Engineer: The target is an anti-sigma factor antagonist from Microbispora.

Target sequence: MVALMKDLRVTTNLHPPFTIITVTGELDAASQHLVREAAETPLTRPDVRLLFDLTHLDFIDSSGMDVILDCYSRLDQAGRVAVCGLSAHQQRLFDLMGITGRIPTYPTLQDALTYGAEP

Starting minibinder: SSEKLKEIKEIAEEIIKELEKLAGKNKEILEVAKKLFNAILKSPNMEEELEEFVKYGKKLIKKLKKQQ

In silico complex, binder last:
Amino acid sequence: MVALMKDLRVTTNLHPPFTIITVTGELDAASQHLVREAAETPLTRPDVRLLFDLTHLDFIDSSGMDVILDCYSRLDQAGRVAVCGLSAHQQRLFDLMGITGRIPTYPTLQDALTYGAEP
Amino acid sequence: SSEKLKEIKEIAEEIIKELEKLAGKNKEILEVAKKLFNAILKSPNMEEELEEFVKYGKKLIKKLKKQQ
């Protein structure tokens, strides 16, 4: 479906200590490959720290959350993946899926850059 | 208001029924939706959270129908 490509935008930006993956639109089974592709290059670096900026995310389901969990698993689980900008609804969804016990979440990008950068 | 809350709650319940019809063998979608709905019913911000639940549920139903 051509419309699915229009519904998701992924950008990557280096903001030490993070590589920030910004996701805009709807992250689901049909679009999740775009996030996986964006993460492949950063994941080749031995000490990368990923921050998923989901501030402008309109929709996410279990397929989308699996992408984030897969990145977490690949980075040895030592706190090298973080998320920011979840809506209240999205936060509850992450809680119910058990993600927040493994991956820190911050209310805003600025909070993540301020408090999430600590070693 | 009490009237607005009652209406949005009924819409949320209809969304769960529609998901039940559409989920087929994918019980995880229905289970998460039901757990989320029950958590929202206990929230001090129930009305706002129900509105968001309905928005998300409508998108999910639309996506599931496209997969048919």

Analyst: Every structure and binding outcome here is predicted, not measured.

Engineer: What does Lys63→Glu, in the binder's third helix, do?

Analyst: The starting design has no reliable placement on the target, so Lys63 has no contacts to describe. The mutant is predicted to bind more weakly. It cannot be placed either, which leaves the cost of reversing this charge unexplained. The starting design remains the incumbent, the best so far and the one each new mutation is made on.

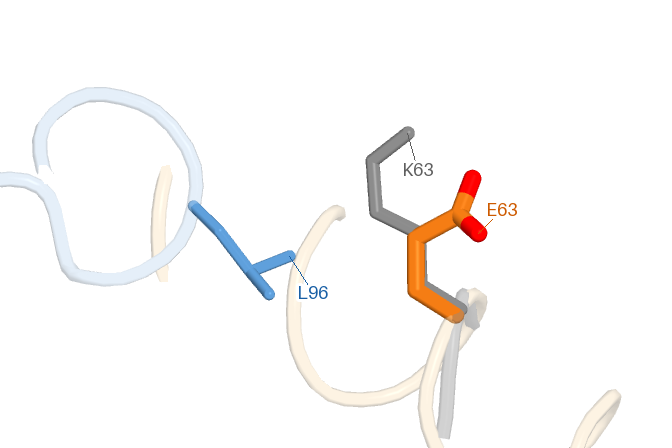
Lys63→Glu near target Leu96, with the old binder laid onto the new pose, the old side chain gray, the new one orange and target residues blue. Each close-up shows one of several predicted models, with close polar atoms joined by dashes; some don't hold up in repeat predictions, and the text doesn't count them.

Engineer: And Lys35→Trp, in the second helix?

Analyst: Lys35 likewise has no known partner at this stage. Predicted binding is weaker, and the mutation is dropped. Adding a large aromatic group yields no dependable pose, so contacts offer no explanation.

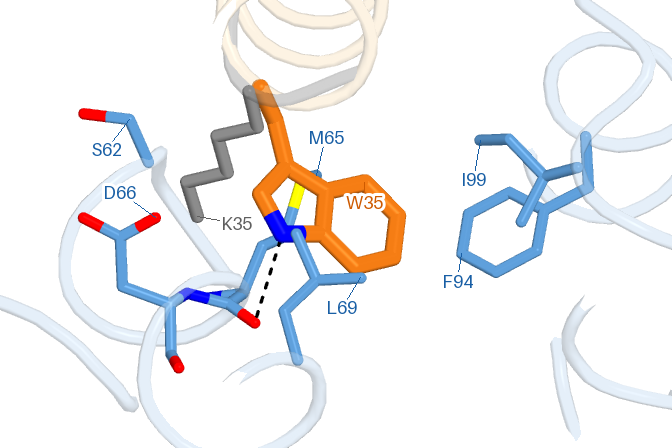
Lys35→Trp near target Ser62, Met65, Asp66 and Phe94, with the old binder laid onto the new pose.

Engineer: What about Glu28→Asp, in the same helix?

Analyst: The contacts of the binder's Glu28 are also undefined. This mutant comes out ahead in the prediction and becomes the incumbent. The binder now has a definite pose, although its new Asp28 makes no consistent contact with the target. The side chain keeps its charge and loses one methylene, and the contacts do not show why that helps.

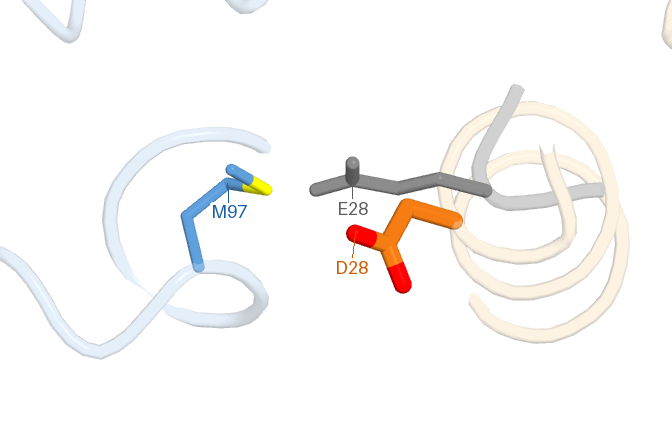
Binder Glu28→Asp, shown with target Met97.

Engineer: With that carried forward, how does Tyr56→Leu fare?

Analyst: Tyr56, in the third helix, rests against target Phe59 and His89 and hydrogen bonds to target Gln90 and the backbone of Ile60. Leucine is expected to reduce affinity greatly, so tyrosine stays. The mutant has no settled pose. Leucine is hydrophobic but has neither the flat ring nor the hydroxyl, which suggests that a greasy side chain alone is not enough here.

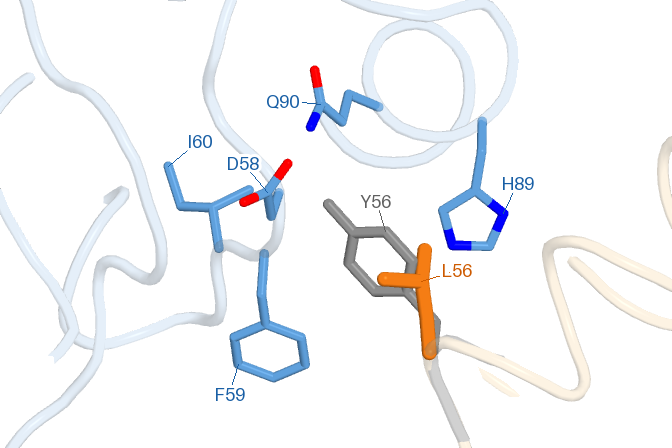
Tyr56→Leu near target Phe59, Ile60, His89 and Gln90, with the variant laid onto the earlier design's pose.

Engineer: What happens with Lys63→Val?

Analyst: In the incumbent, Lys63 forms salt bridges with the target's Glu26 and Asp28 and lies against its Phe59. Predicted binding is much weaker with valine, and the lysine is kept. The binder can no longer be placed reliably. A short, uncharged side chain cannot pair with those two acidic loop residues, which probably accounts for the loss.

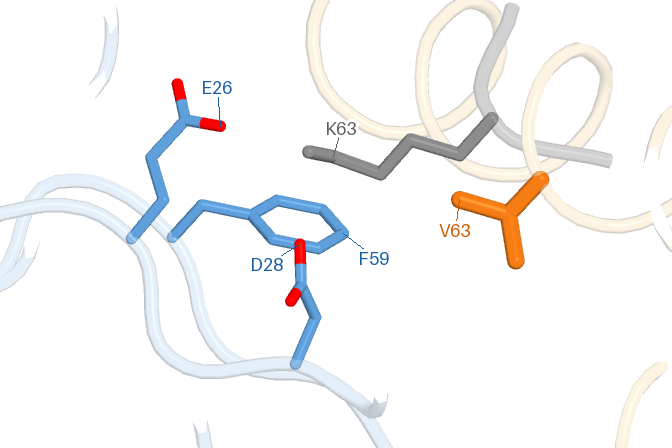
Lys63→Val beside target Glu26, Asp28 and Phe59.

Engineer: Back in the second helix, what does Leu36→Phe do?

Analyst: Leu36 sits against His89, Arg92 and Leu96, along a helix of the target. The phenylalanine variant comes out behind in the prediction and is set aside. Its pose is uncertain, so I cannot tell how the ring would meet that helix or why it does less well than leucine.

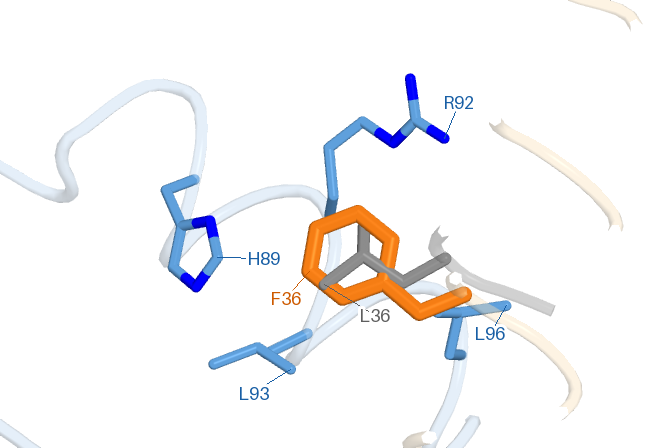
Leu36→Phe with target His89, Arg92, Leu93 and Leu96.

Engineer: And Val32→Trp, one helical turn away?

Analyst: Val32 only grazes the target's Leu93, Leu96 and Met97. The mutant is predicted to bind more weakly, leaving the incumbent in place. No trustworthy pose emerges. The patch is hydrophobic, but the broad, rigid indole may be more than the space can hold.

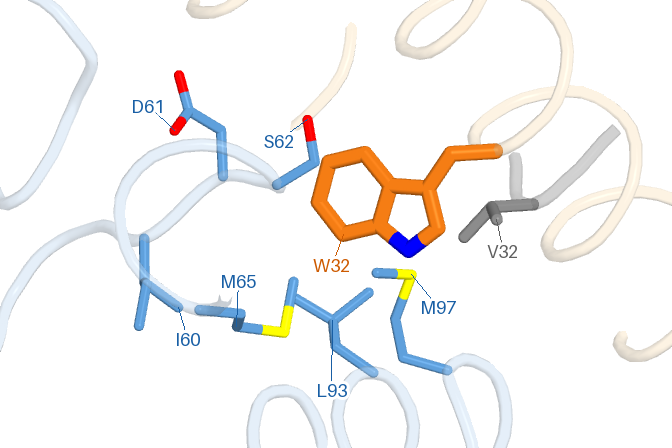
Val32→Trp among target Ser62, Met65, Leu93 and Met97.

Engineer: How about Tyr56→Arg?

Analyst: That replaces the ring lying against target Phe59 and His89, along with its hydrogen bonds to Ile60 and Gln90. The variant comes out far behind in the prediction and is discarded. It has no clear placement on the target. Arginine can donate hydrogen bonds, but a flexible, charged chain is probably a poor substitute for an aromatic ring on this surface.

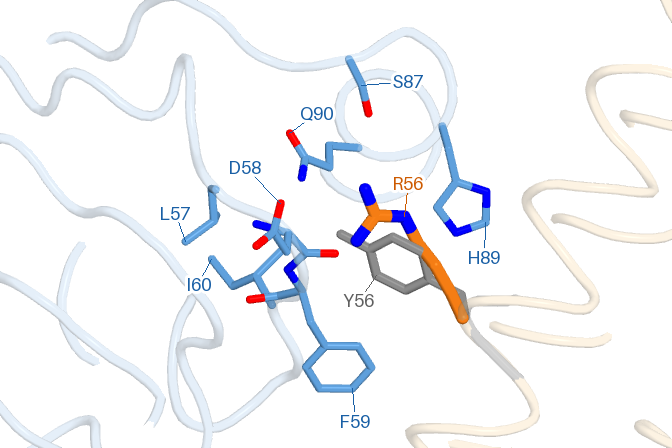
Tyr56→Arg near target Asp58, Phe59, His89 and Gln90, with the variant laid onto the earlier design's pose.

Engineer: What does Leu36→Tyr give?

Analyst: The starting point is again leucine against target His89, Arg92 and Leu96. This mutant is predicted to bind more tightly and becomes the incumbent. Tyr36 keeps those partners, adds target Leu93 and hydrogen bonds to His89. Elsewhere, binder Val32 settles against target Met97, while binder Tyr56 loses its hydrogen bond to the target's Ile60 backbone. Phenylalanine fell behind here and differs only by the hydroxyl, so that group and its bond to His89 are the likely advantage.

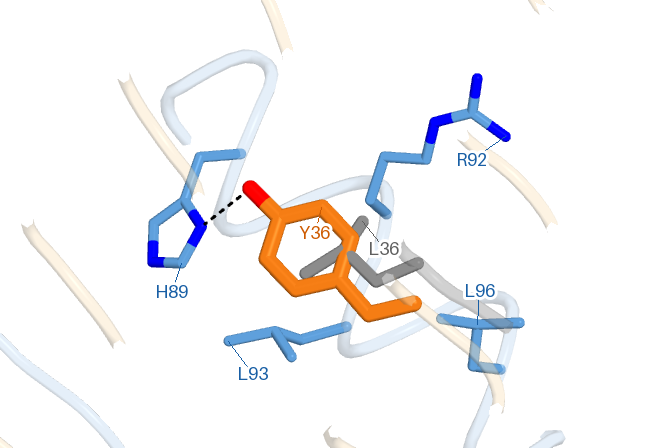
Leu36→Tyr with target His89, Arg92, Leu93 and Leu96.

Engineer: The binder now carries Asp28 and Tyr36. What about Lys59→Arg, in its third helix?

Analyst: Binder Lys59 makes a salt bridge with target Glu26 and leans on target Phe59. Predicted binding is about the same, so the incumbent keeps lysine. Arginine preserves both interactions and adds a hydrogen bond to the backbone of target Asp58. Either long, positive side chain seems to serve, and the extra bond brings no evident benefit.

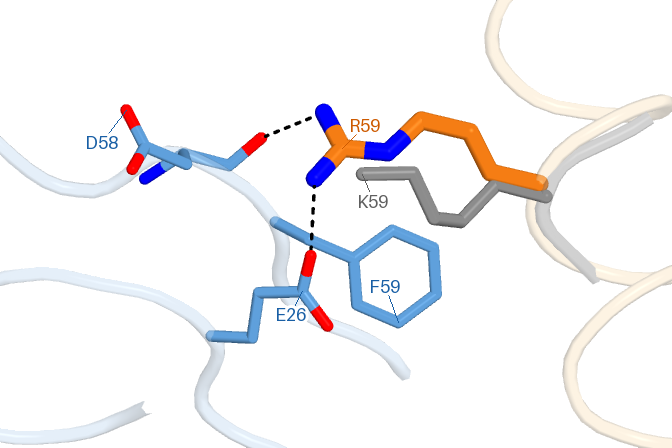
Binder Lys59→Arg beside target Glu26, Asp58 and Phe59.

Engineer: And Lys63→His?

Analyst: Lys63 still pairs with target Glu26 and Asp28 and touches Phe59. Histidine is expected to reduce affinity and is not adopted. It hydrogen bonds to both acids and contacts Glu26 and Phe59, but the salt bridges are gone. Binder Lys59 also loses its bridge to Glu26, though Tyr56 regains its bond to the target's Ile60 backbone. Histidine is mostly neutral, and its hydrogen bonds apparently cannot replace charge pairing.

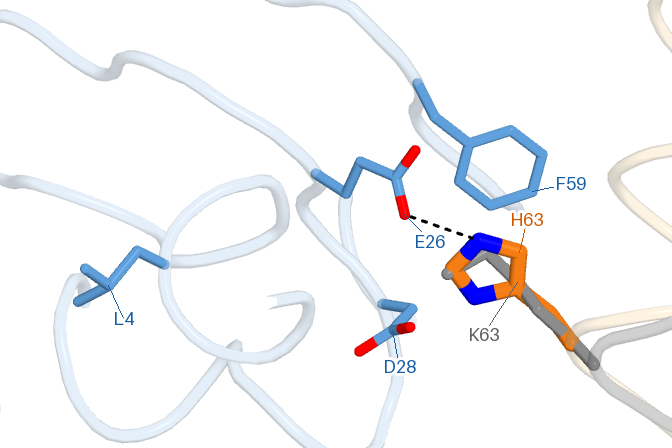
Lys63→His with target Leu4, Glu26, Asp28 and Phe59.

Engineer: What about Lys63→Arg?

Analyst: The same lysine contacts with target Glu26, Asp28 and Phe59 are at stake. Predicted binding is weaker, so lysine stays. The arginine variant lacks a reliable pose despite keeping the positive charge. Charge alone therefore seems insufficient, and lysine's reach or its compact amino group may fit this site better than a broad guanidinium.

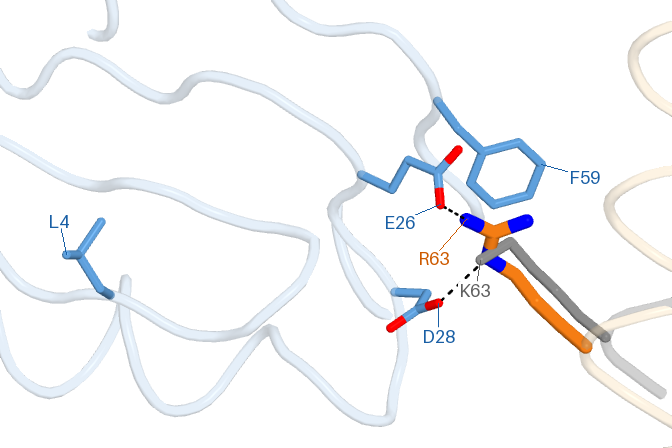
Lys63→Arg with target Leu4, Glu26, Asp28 and Phe59.

Engineer: How does Ala39→Phe, in the second helix, turn out?

Analyst: Ala39 makes only glancing contact with target Arg92. The mutant comes out behind in the prediction, and alanine is retained. The new ring does lie against Arg92, and binder Tyr56 recovers its hydrogen bond to the target's Ile60 backbone. These gains do not explain the result, and they show that added contacts need not mean a better design.

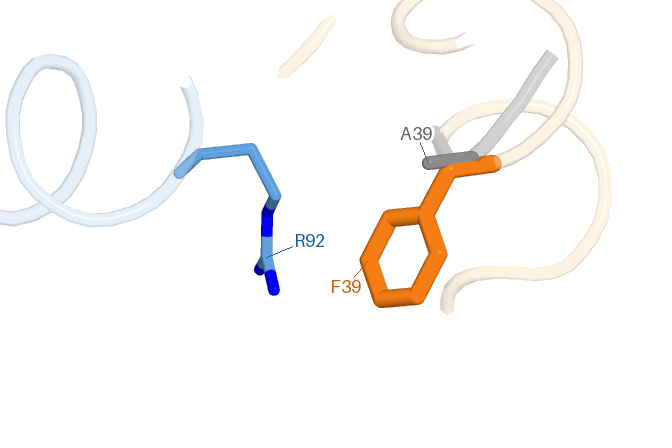
Ala39→Phe next to target Arg92.

Engineer: What does the double mutation Lys35→Met/Tyr56→Glu do?

Analyst: Lys35 rests on target Leu96, while Tyr56 now lies against target Phe59, His89 and Leu93. The pair is predicted to bind much more weakly, and neither mutation is kept. There is no dependable pose to inspect. Putting a carboxylate against that largely nonpolar surface is a plausible cause, in line with the other Tyr56 replacements, but this trial cannot separate it from the methionine's effect.

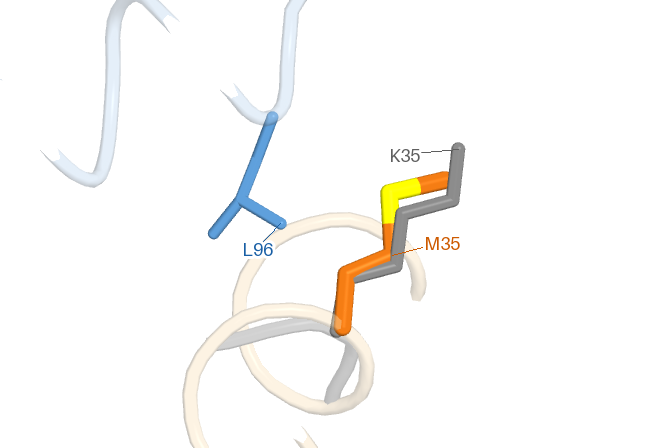
Lys35→Met near target Leu96, with the variant laid onto the earlier design's pose.

Engineer: And Val32→Leu?

Analyst: In the incumbent, Val32 sits against target Met97. Leucine is expected to enhance affinity greatly, and this design takes over as incumbent. Leu32 keeps Met97 and also reaches target Ser62 and Leu93. One more carbon probably lets it fill space that valine leaves open. Taken with the tryptophan trial, this suggests a site that suits a medium aliphatic side chain but has limited room.

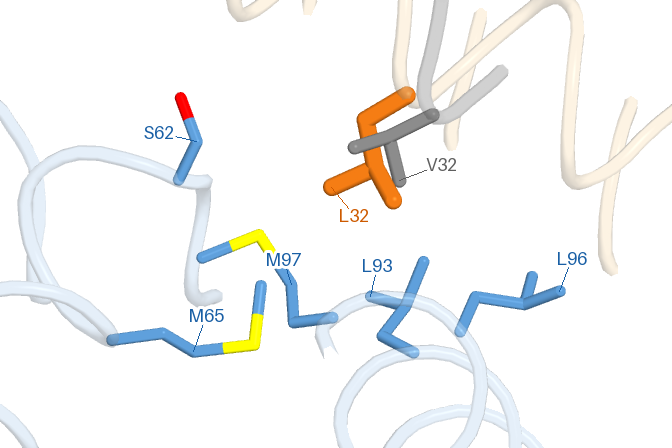
Val32→Leu among target Ser62, Met65, Leu93, Leu96 and Met97.

Engineer: With Leu32 added to the binder, what does Tyr56→Asn do?

Analyst: Tyr56 still contacts target Phe59, His89 and Leu93. Predicted binding is weaker with asparagine, so the incumbent stands. The binder adopts a different pose, in which Asn56 touches target Met97. A small polar side chain probably cannot cover the surface the ring did, and the shift suggests that the ring helps set the binder's position.

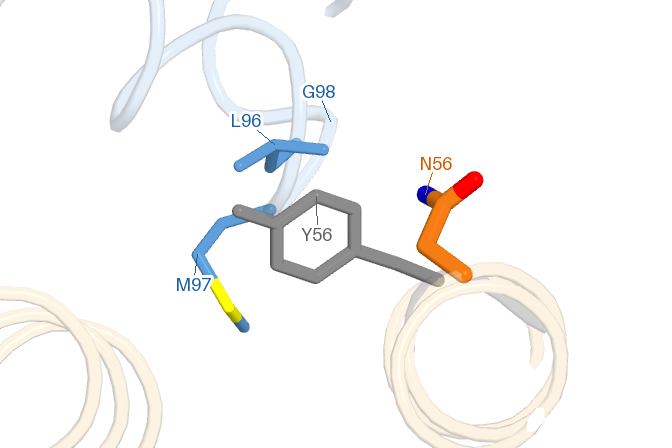
Tyr56→Asn near target Leu96, Met97 and Gly98, with the old binder laid onto the new pose.

Engineer: And Tyr56→Ser?

Analyst: This replaces the same ring against target Phe59, His89 and Leu93. The mutant is predicted to bind more weakly and is dropped. The pose changes here too, bringing Ser56 to target Met97. Serine offers a hydroxyl without tyrosine's reach or flat surface, and that appears insufficient to hold the original arrangement.

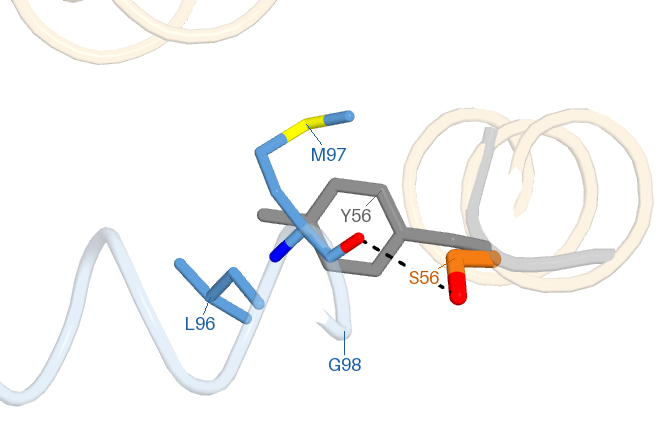
Tyr56→Ser near target Leu96, Met97 and Gly98, with the old binder laid onto the new pose.

Engineer: What about Asp28→Lys/Ile29→Glu, in the binder's second helix?

Analyst: Binder Asp28 lies close to another negative charge, target Asp66, and Ile29 just brushes target Asp61 and Ser62. The pair comes out far ahead in the prediction and becomes the incumbent. Lys28 forms a salt bridge with Asp66 and lies against target Ser62 and Met97. Glu29 contacts Asp61 and Ser62 and hydrogen bonds to both the side chain and backbone of Ser62, although its charge sits near that of Asp61. Turning a repulsion into an attraction and adding hydrogen bonds probably outweighs that drawback, but neither mutation appears alone, so neither can take the credit.

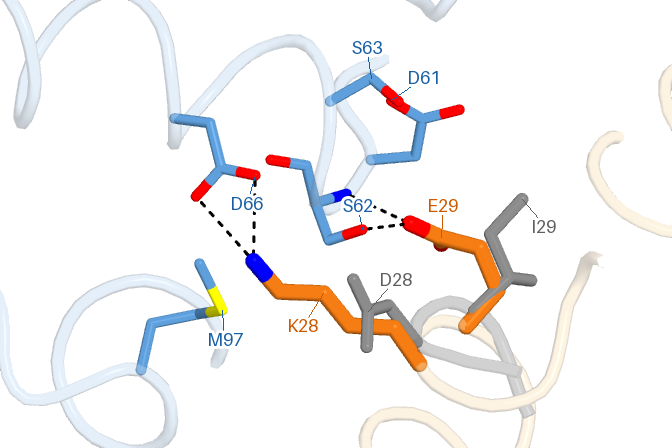
Binder Asp28→Lys/Ile29→Glu with target Asp61, Ser62, Ser63, Asp66 and Met97.

Engineer: Which design is best overall?

Analyst: That one, which is predicted to bind far more tightly than the start and has a confidently modelled interface. Relative to the starting sequence it carries Glu28→Lys/Ile29→Glu/Val32→Leu/Leu36→Tyr, with position 28 passing through aspartate on the way.

Final minibinder: SSEKLKEIKEIAEEIIKELEKLAGKNKKELELAKKYFNAILKSPNMEEELEEFVKYGKKLIKKLKKQQ

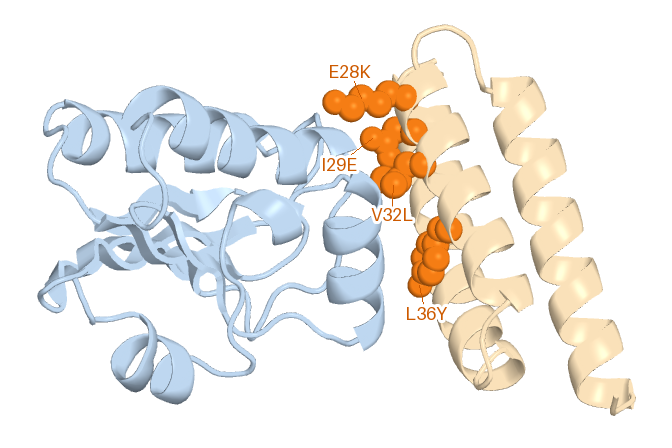
The whole final complex, with the target pale blue, the binder pale orange and the side chains that differ from the start as orange spheres.

Engineer: So what does this target want from a binder?

Analyst: The predictions favor a nonpolar and aromatic center with complementary charges around it. On the binder's second helix, that means a medium aliphatic residue, Leu32, against target Leu93 and Met97, and Tyr36 lying along the target helix with a hydrogen bond to His89. Binder Lys35 adds contact with target Leu96. Lys28 and Glu29 are favored as a pair, the first bridging to target Asp66 and the second hydrogen bonding to target Ser62.

On the third helix, the predictions favor the Tyr56 ring against target Phe59, His89 and Leu93 over every replacement tried. The target's Glu26 and Asp28 are best met by lysine at binder position 63, while position 59 accepts lysine or arginine. Binder Glu49 pairs with target Arg92, Glu52 touches target His89 and Leu60 touches target Phe59, though no trial tests those positions.

The predictions argue against small, aliphatic or charged substitutes for Tyr56, and against exchanging Lys63, even for arginine. They also disfavor tryptophan at binder positions 32 and 35 and phenylalanine at 36 and 39. Added size seems to pay only where the side chain's shape and polar groups match the target surface facing it.